The surface this binder covers is a stretch of neighboring helices on a YfdX family protein, where small polar and hydrophobic side chains lie between charged ones. The 69-residue minibinder meets it with its second and third helices and the loop joining them.

Target sequence: MIRHSFIFGLAVTALCGLVPSHAMGQEAASKEASIITNSDSAVADAEAEVEKARMAIEKGKQLIVSIPEDSPLMSEVASVLEAASDNWKIAIDSLKGAKVSASKIATASSDEIANDYALLAKVNAGVAHSGAKVVQIALLYIEAVAEDKTETLPVMRTSLQDALASSSQVQFNYERVKKIIAQKYSK

Starting binder: MKTLKEKYEEYKEIHEELKKEAIKTGDYESFRKAKLAMFRDLDDVVFREYLENGEVDVDPYFEFKDLIV

Every structure and outcome here is computed, with no affinity measurements behind it. Each variant is built on the current lead, the best design so far, and compared with it. Edits are always to the binder; residues numbered above 100 are the target's, and lower numbers are the binder's unless stated.

Q: In helix 2, Lys35 forms a salt bridge with Asp162, and Asp44 with Arg176. Does the K35D, D44Q variant gain or lose affinity?

A: It loses a great deal of predicted affinity, and no reliable pose emerges. Asp35 would face a like charge and Gln44 is neutral, so broken charge pairing is a plausible cause, though either edit could dominate.

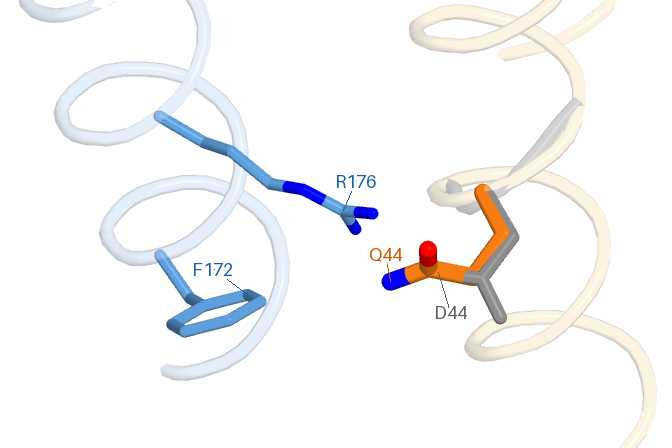
D44Q laid onto the earlier pose near Phe172 and Arg176, with the old side chain gray, the new one orange and target residues blue. Only one of the repeated predictions is pictured each time, with dashes for its possible hydrogen bonds; some don't hold up in repeat predictions, and the text doesn't count them.

Q: Arg40 in helix 2 rests against Gln169, while Lys65 in helix 3 hydrogen-bonds to His129 and touches Val170. How do R40K and K65Y change affinity?

A: They probably raise it, and this variant becomes the current lead. Lys40 keeps the Gln169 contact, and Tyr65 lies against His129, Ser130 and Ser166. A broad ring may cover these small serines better than a flexible chain, but the edits share the credit.

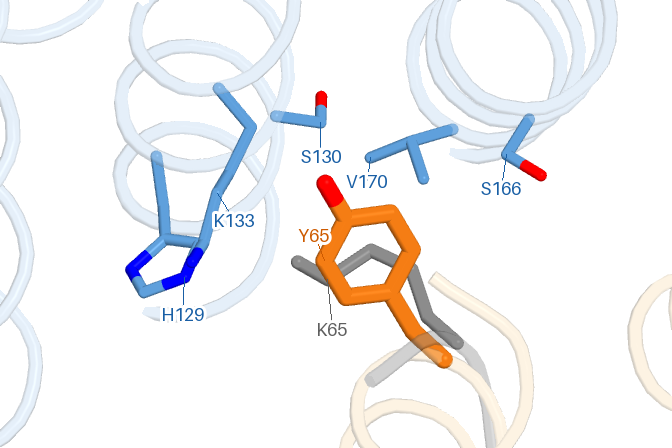
K65Y beside His129, Ser130, Lys133, Ser166 and Val170.

Q: Leu51, late in helix 2, touches Ile180, and Tyr65 covers His129 and the serines. Do L51Q and Y65H weaken binding?

A: No, predicted binding looks about the same, and the lead stays. Gln51 still reaches Ile180. His65 keeps both serines, while His129 now hydrogen-bonds to Asp66. A smaller ring seems adequate.

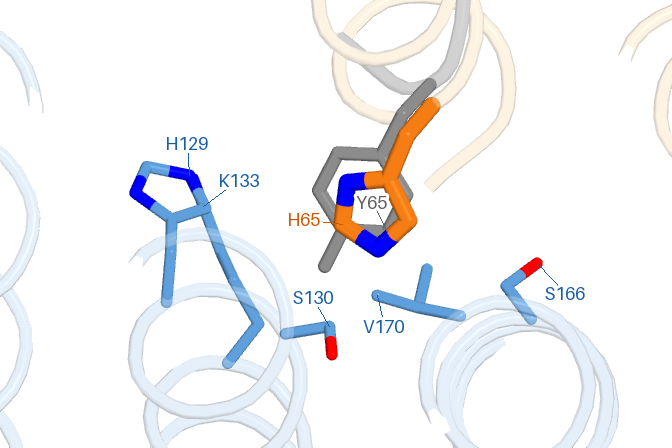
Y65H with His129, Ser130, Lys133, Ser166 and Val170.

Q: In helix 2, Phe39 sits on Ser166, Gln169 and Val170, and Val46 grazes Asn173 and Val177. Would F39Y and V46I disrupt binding?

A: Yes, modelled binding is weaker. Tyr39 keeps the same partners, Ile46 only grazes Asn173, and Tyr50 loses Ile181. Hydrogen bonds appear from Asp59 to the target's Asn38 and from Asp66 to His129, yet do not compensate. The added bulk may unsettle a close fit.

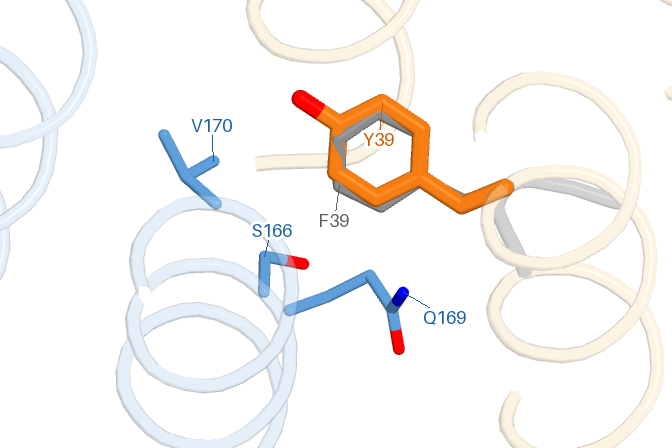
F39Y against Ser166, Gln169 and Val170.

Q: In the loop, Val56 touches Leu119 and Asp57 pairs with Lys122. Which way do V56I and D57L shift affinity?

A: Downward; predicted affinity drops sharply, with no dependable pose. Leucine cannot form the salt bridge, which seems a bigger disturbance than isoleucine's extra carbon, though neither is tested alone.

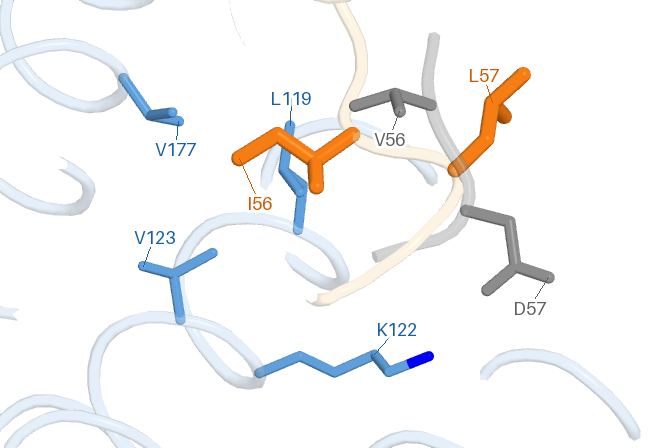
V56I and D57L laid onto the earlier pose near Leu119, Lys122, Val123 and Val177.

Q: In helix 2, Asp43 hydrogen-bonds to Gln169, touches Asn173 and pairs with Arg176, while Phe47 lies on Arg176 and Ile180. Does the D43S, F47H variant gain or lose affinity?

A: It gains predicted affinity and becomes the current lead. Ser43 gives up the salt bridge but hydrogen-bonds to both Gln169 and Asn173, and His47 keeps the old ring's partners. Tyr61 gains a hydrogen bond to the Gln169 backbone, and Tyr65 reaches Val170. A small hydroxyl may let the helices settle better against these amides, though His47 could contribute too.

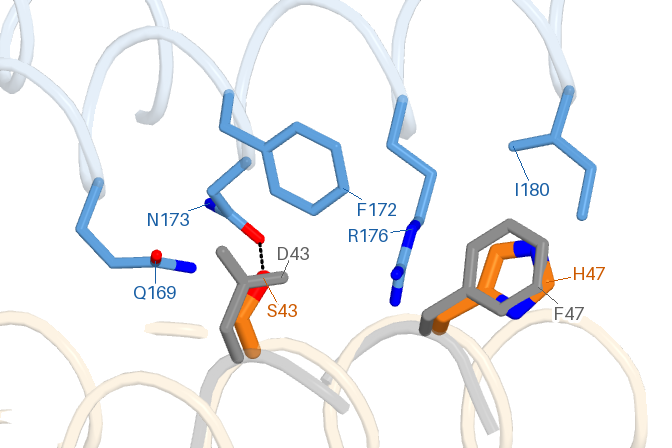
D43S and F47H beside Gln169, Phe172, Asn173, Arg176 and Ile180.

Q: Tyr50 in helix 2 hydrogen-bonds to Asp116 and Lys184 and nestles against Leu119, Ile180 and Ile181. Glu63 in helix 3 has no lasting target contact. How do Y50S and E63F change affinity?

A: They probably lower it greatly, and the model finds no convincing pose. Serine keeps a hydroxyl but lacks tyrosine's reach and hydrophobic ring, making Y50S the likelier cause.

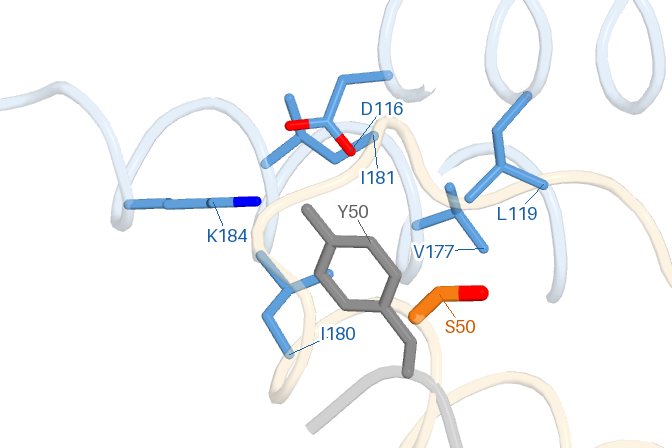
Y50S laid onto the earlier pose among Asp116, Leu119, Val177, Ile180, Ile181 and Lys184.

Q: Lys40 touches Gln169, and Val58 in helix 3 fits against Leu119, Lys122 and Val123. Do K40V and V58F weaken binding?

A: Yes, predicted binding is much weaker. Both new residues keep their partners and Asp66 bonds to His129, but the Ser43–Asn173 and Tyr61–Gln169 hydrogen bonds disappear. Phenylalanine may wedge the surfaces apart, and valine at 40 is also a poor helix former.

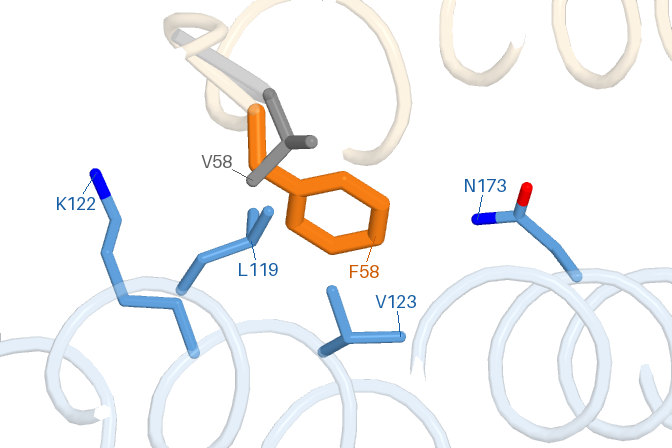
V58F with Leu119, Lys122, Val123 and Asn173.

Q: Asp44 pairs with Arg176, and Phe62 in helix 3 covers Val123 and Gly126. Would D44K and F62D disrupt binding?

A: Yes, severely in the prediction, leaving no trustworthy pose. Either edit could explain it: Lys44 would repel Arg176, and Asp62 would put a charge on a nonpolar patch.

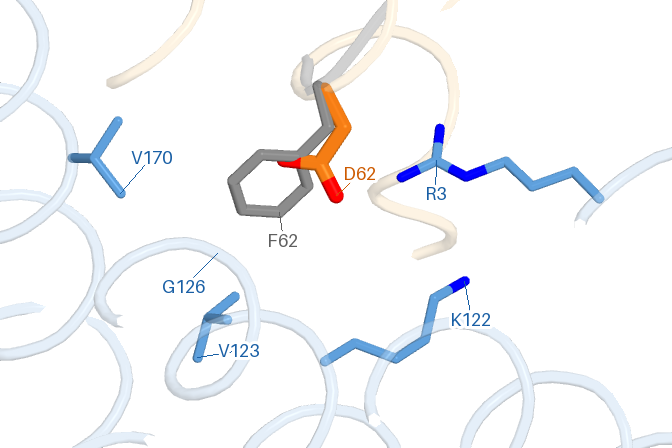
F62D laid onto the earlier pose near the target's Arg3, Lys122, Val123, Gly126 and Val170.

Q: Arg32 in helix 2 touches Gln161 and pairs with Asp162, while Ile68 in helix 3 just brushes Ser166. Which way do R32F and I68R shift affinity?

A: Downward; affinity likely drops. Phe32 lies on Gln161, Asp162 and Ala165, and Arg68 takes over the salt bridge. Ser43 trades its Asn173 hydrogen bond for a backbone one with Arg176, and Asp66 bonds to His129. Supplying the charge from another position apparently does not preserve the fit.

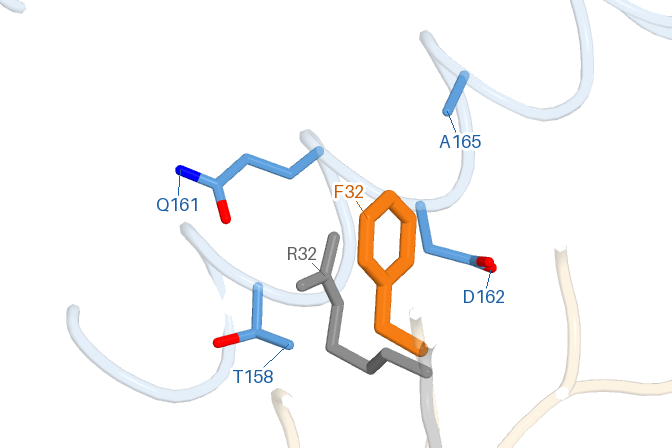
R32F beside Thr158, Gln161, Asp162 and Ala165.

Q: Leu51 touches Ile180, and Glu63 has no regular partner on the target. Does the L51Q, E63S variant gain or lose affinity?

A: Neither; predicted affinity is roughly conserved, and the lead stays. Gln51 keeps Ile180 and Ser63 remains unengaged. Arg32 shifts from Gln161 to Thr158, and Ser43 adds a hydrogen bond to Arg176. Both edited positions seem to accept a neutral polar residue.

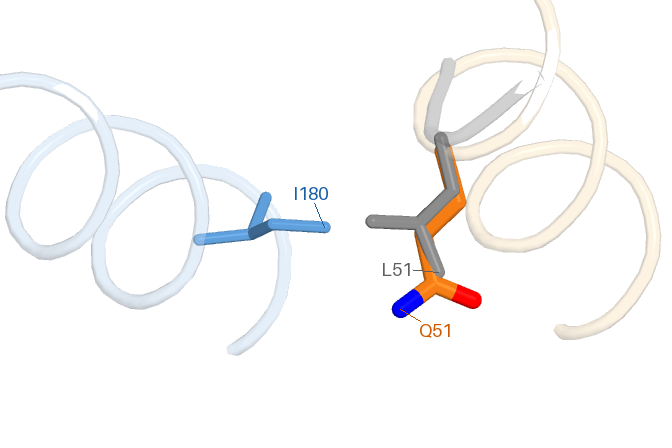
L51Q next to Ile180.

Q: Arg32 and Lys35 both form salt bridges with Asp162. How do R32K and K35S change affinity?

A: They probably lower it steeply, and no reliable pose remains. Serine removes a positive charge, and lysine may not reproduce arginine's reach and hydrogen bonding, which together could release Asp162.

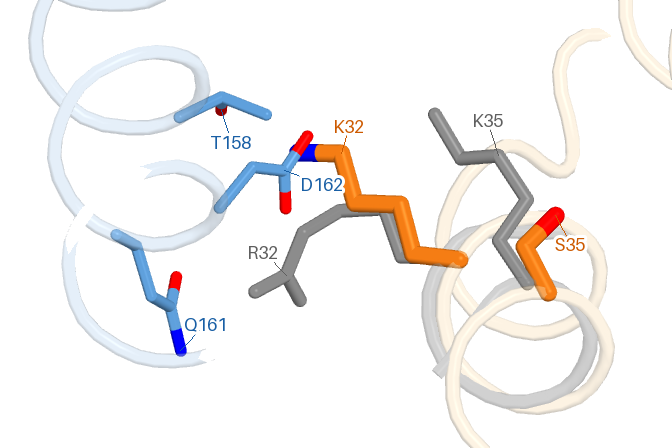
R32K and K35S laid onto the earlier pose near Thr158, Gln161 and Asp162.

Q: Arg32 meets Gln161 and Asp162, and Tyr65 spans His129, Ser130, Ser166 and Val170. Do R32T and Y65V weaken binding?

A: Yes, they are predicted to. Thr32 offers Asp162 only a hydrogen bond, and Val65 merely skims Val170. Ser43 gains a backbone hydrogen bond with Arg176 but loses Asn173, while Lys40 loses its contact with Gln169 and Tyr61 its hydrogen bond there. The shorter side chains seem to loosen the wider interface.

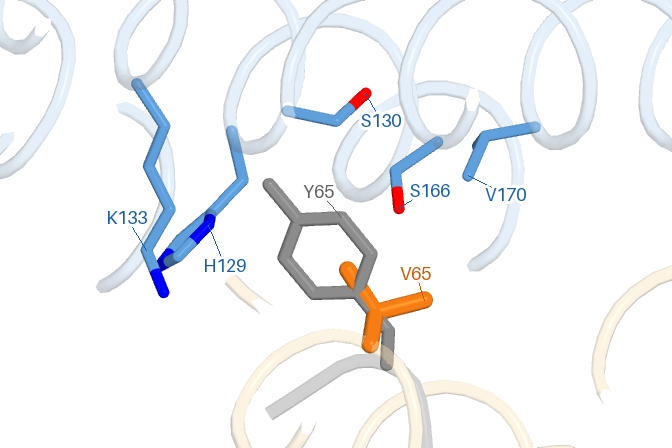
Y65V with His129, Ser130, Lys133, Ser166 and Val170.

Q: Leu51 rests on Ile180, while Glu63 sits in helix 3 without a steady target contact. Would L51K and E63P disrupt binding?

A: Yes, predicted binding falls drastically, with no credible pose. Proline may distort helix 3, and Lys51 would bring positive charge near the target's Lys184. Since glutamine and serine are tolerated here, the trouble probably lies with one or both newcomers.

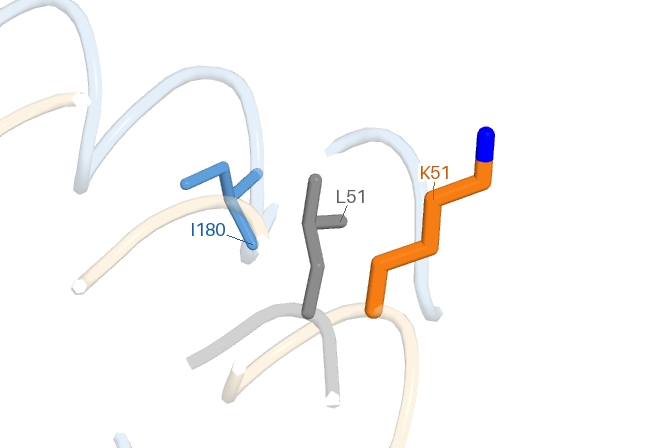
L51K near Ile180.

Q: Ser43 hydrogen-bonds to Gln169 and Asn173, and Tyr65 covers the patch around Ser130 and Ser166. Which way do S43H and Y65R shift affinity?

A: Downward; affinity likely drops a long way, and the pose is unresolved. Histidine may crowd the amides, and arginine may fit the serine patch poorly. Positive charge alone is a weak explanation, since the starting design docks with Lys65.

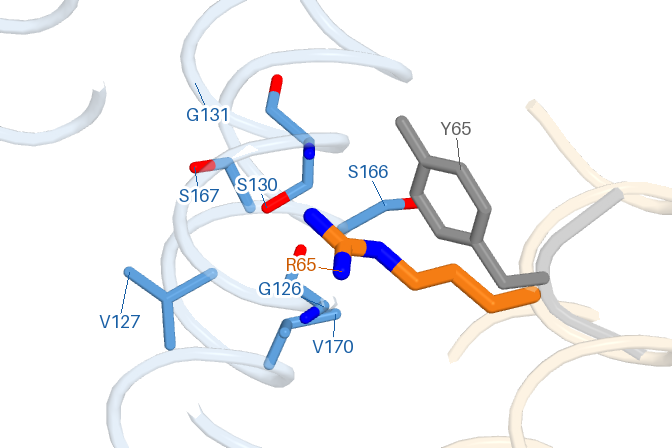
Y65R laid onto the earlier pose near Gly126, Val127, Ser130, Gly131, Ser166, Ser167 and Val170.

Q: His47 lies on Arg176 and Ile180, and Tyr65 on His129, Ser130, Ser166 and Val170. Does the H47Q, Y65H variant gain or lose affinity?

A: Neither; predicted affinity is about level, so the lead stays. Gln47 keeps the same partners, suggesting that a ring is optional there. His65 touches Ser130 and Val170, and Asp66 again bonds to His129, perhaps offsetting the smaller ring.

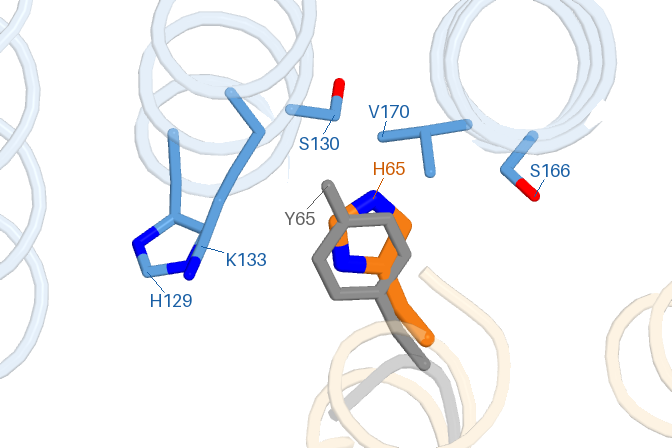
Y65H among His129, Ser130, Lys133, Ser166 and Val170.

The best design overall carries R40K, D43S, F47H and K65Y. It has a confidently modelled interface and is predicted to bind far better than the starting design.

Final binder: MKTLKEKYEEYKEIHEELKKEAIKTGDYESFRKAKLAMFKDLSDVVHREYLENGEVDVDPYFEFYDLIV

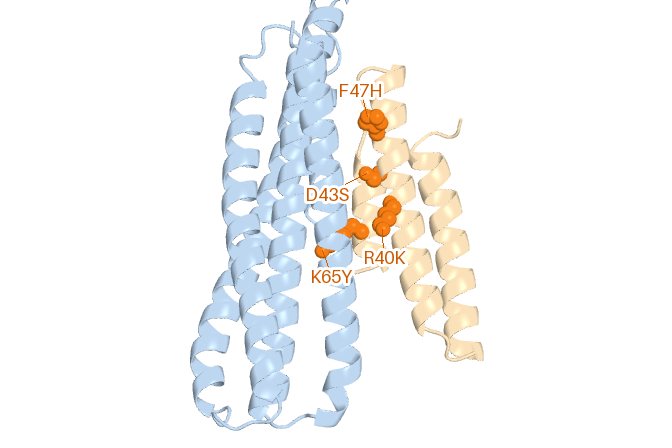
The final complex, with the target pale blue, the binder pale orange and side chains that differ from the start as orange spheres.

So what does this target want? With the caveat that every edit comes paired with another, the predictions favor matched charges: Arg32 and Lys35 for Asp162, Asp44 for Arg176, and Asp57, alongside Asp59, for Lys122. Between these, they favor Phe39 over Val170, Tyr50 spanning Asp116 and Lys184, Phe62 over Val123 and Gly126, and a compact Val58. A small hydrogen-bonding residue suits position 43, and a polar ring, tyrosine or histidine, suits 65. Positions 47 and 51 accept glutamine, and 63 accepts serine.

The predictions argue against removing or reversing those charges, stripping the rings at 50, 62 or 65, adding bulk around 39, 43 or 58, and putting proline in helix 3.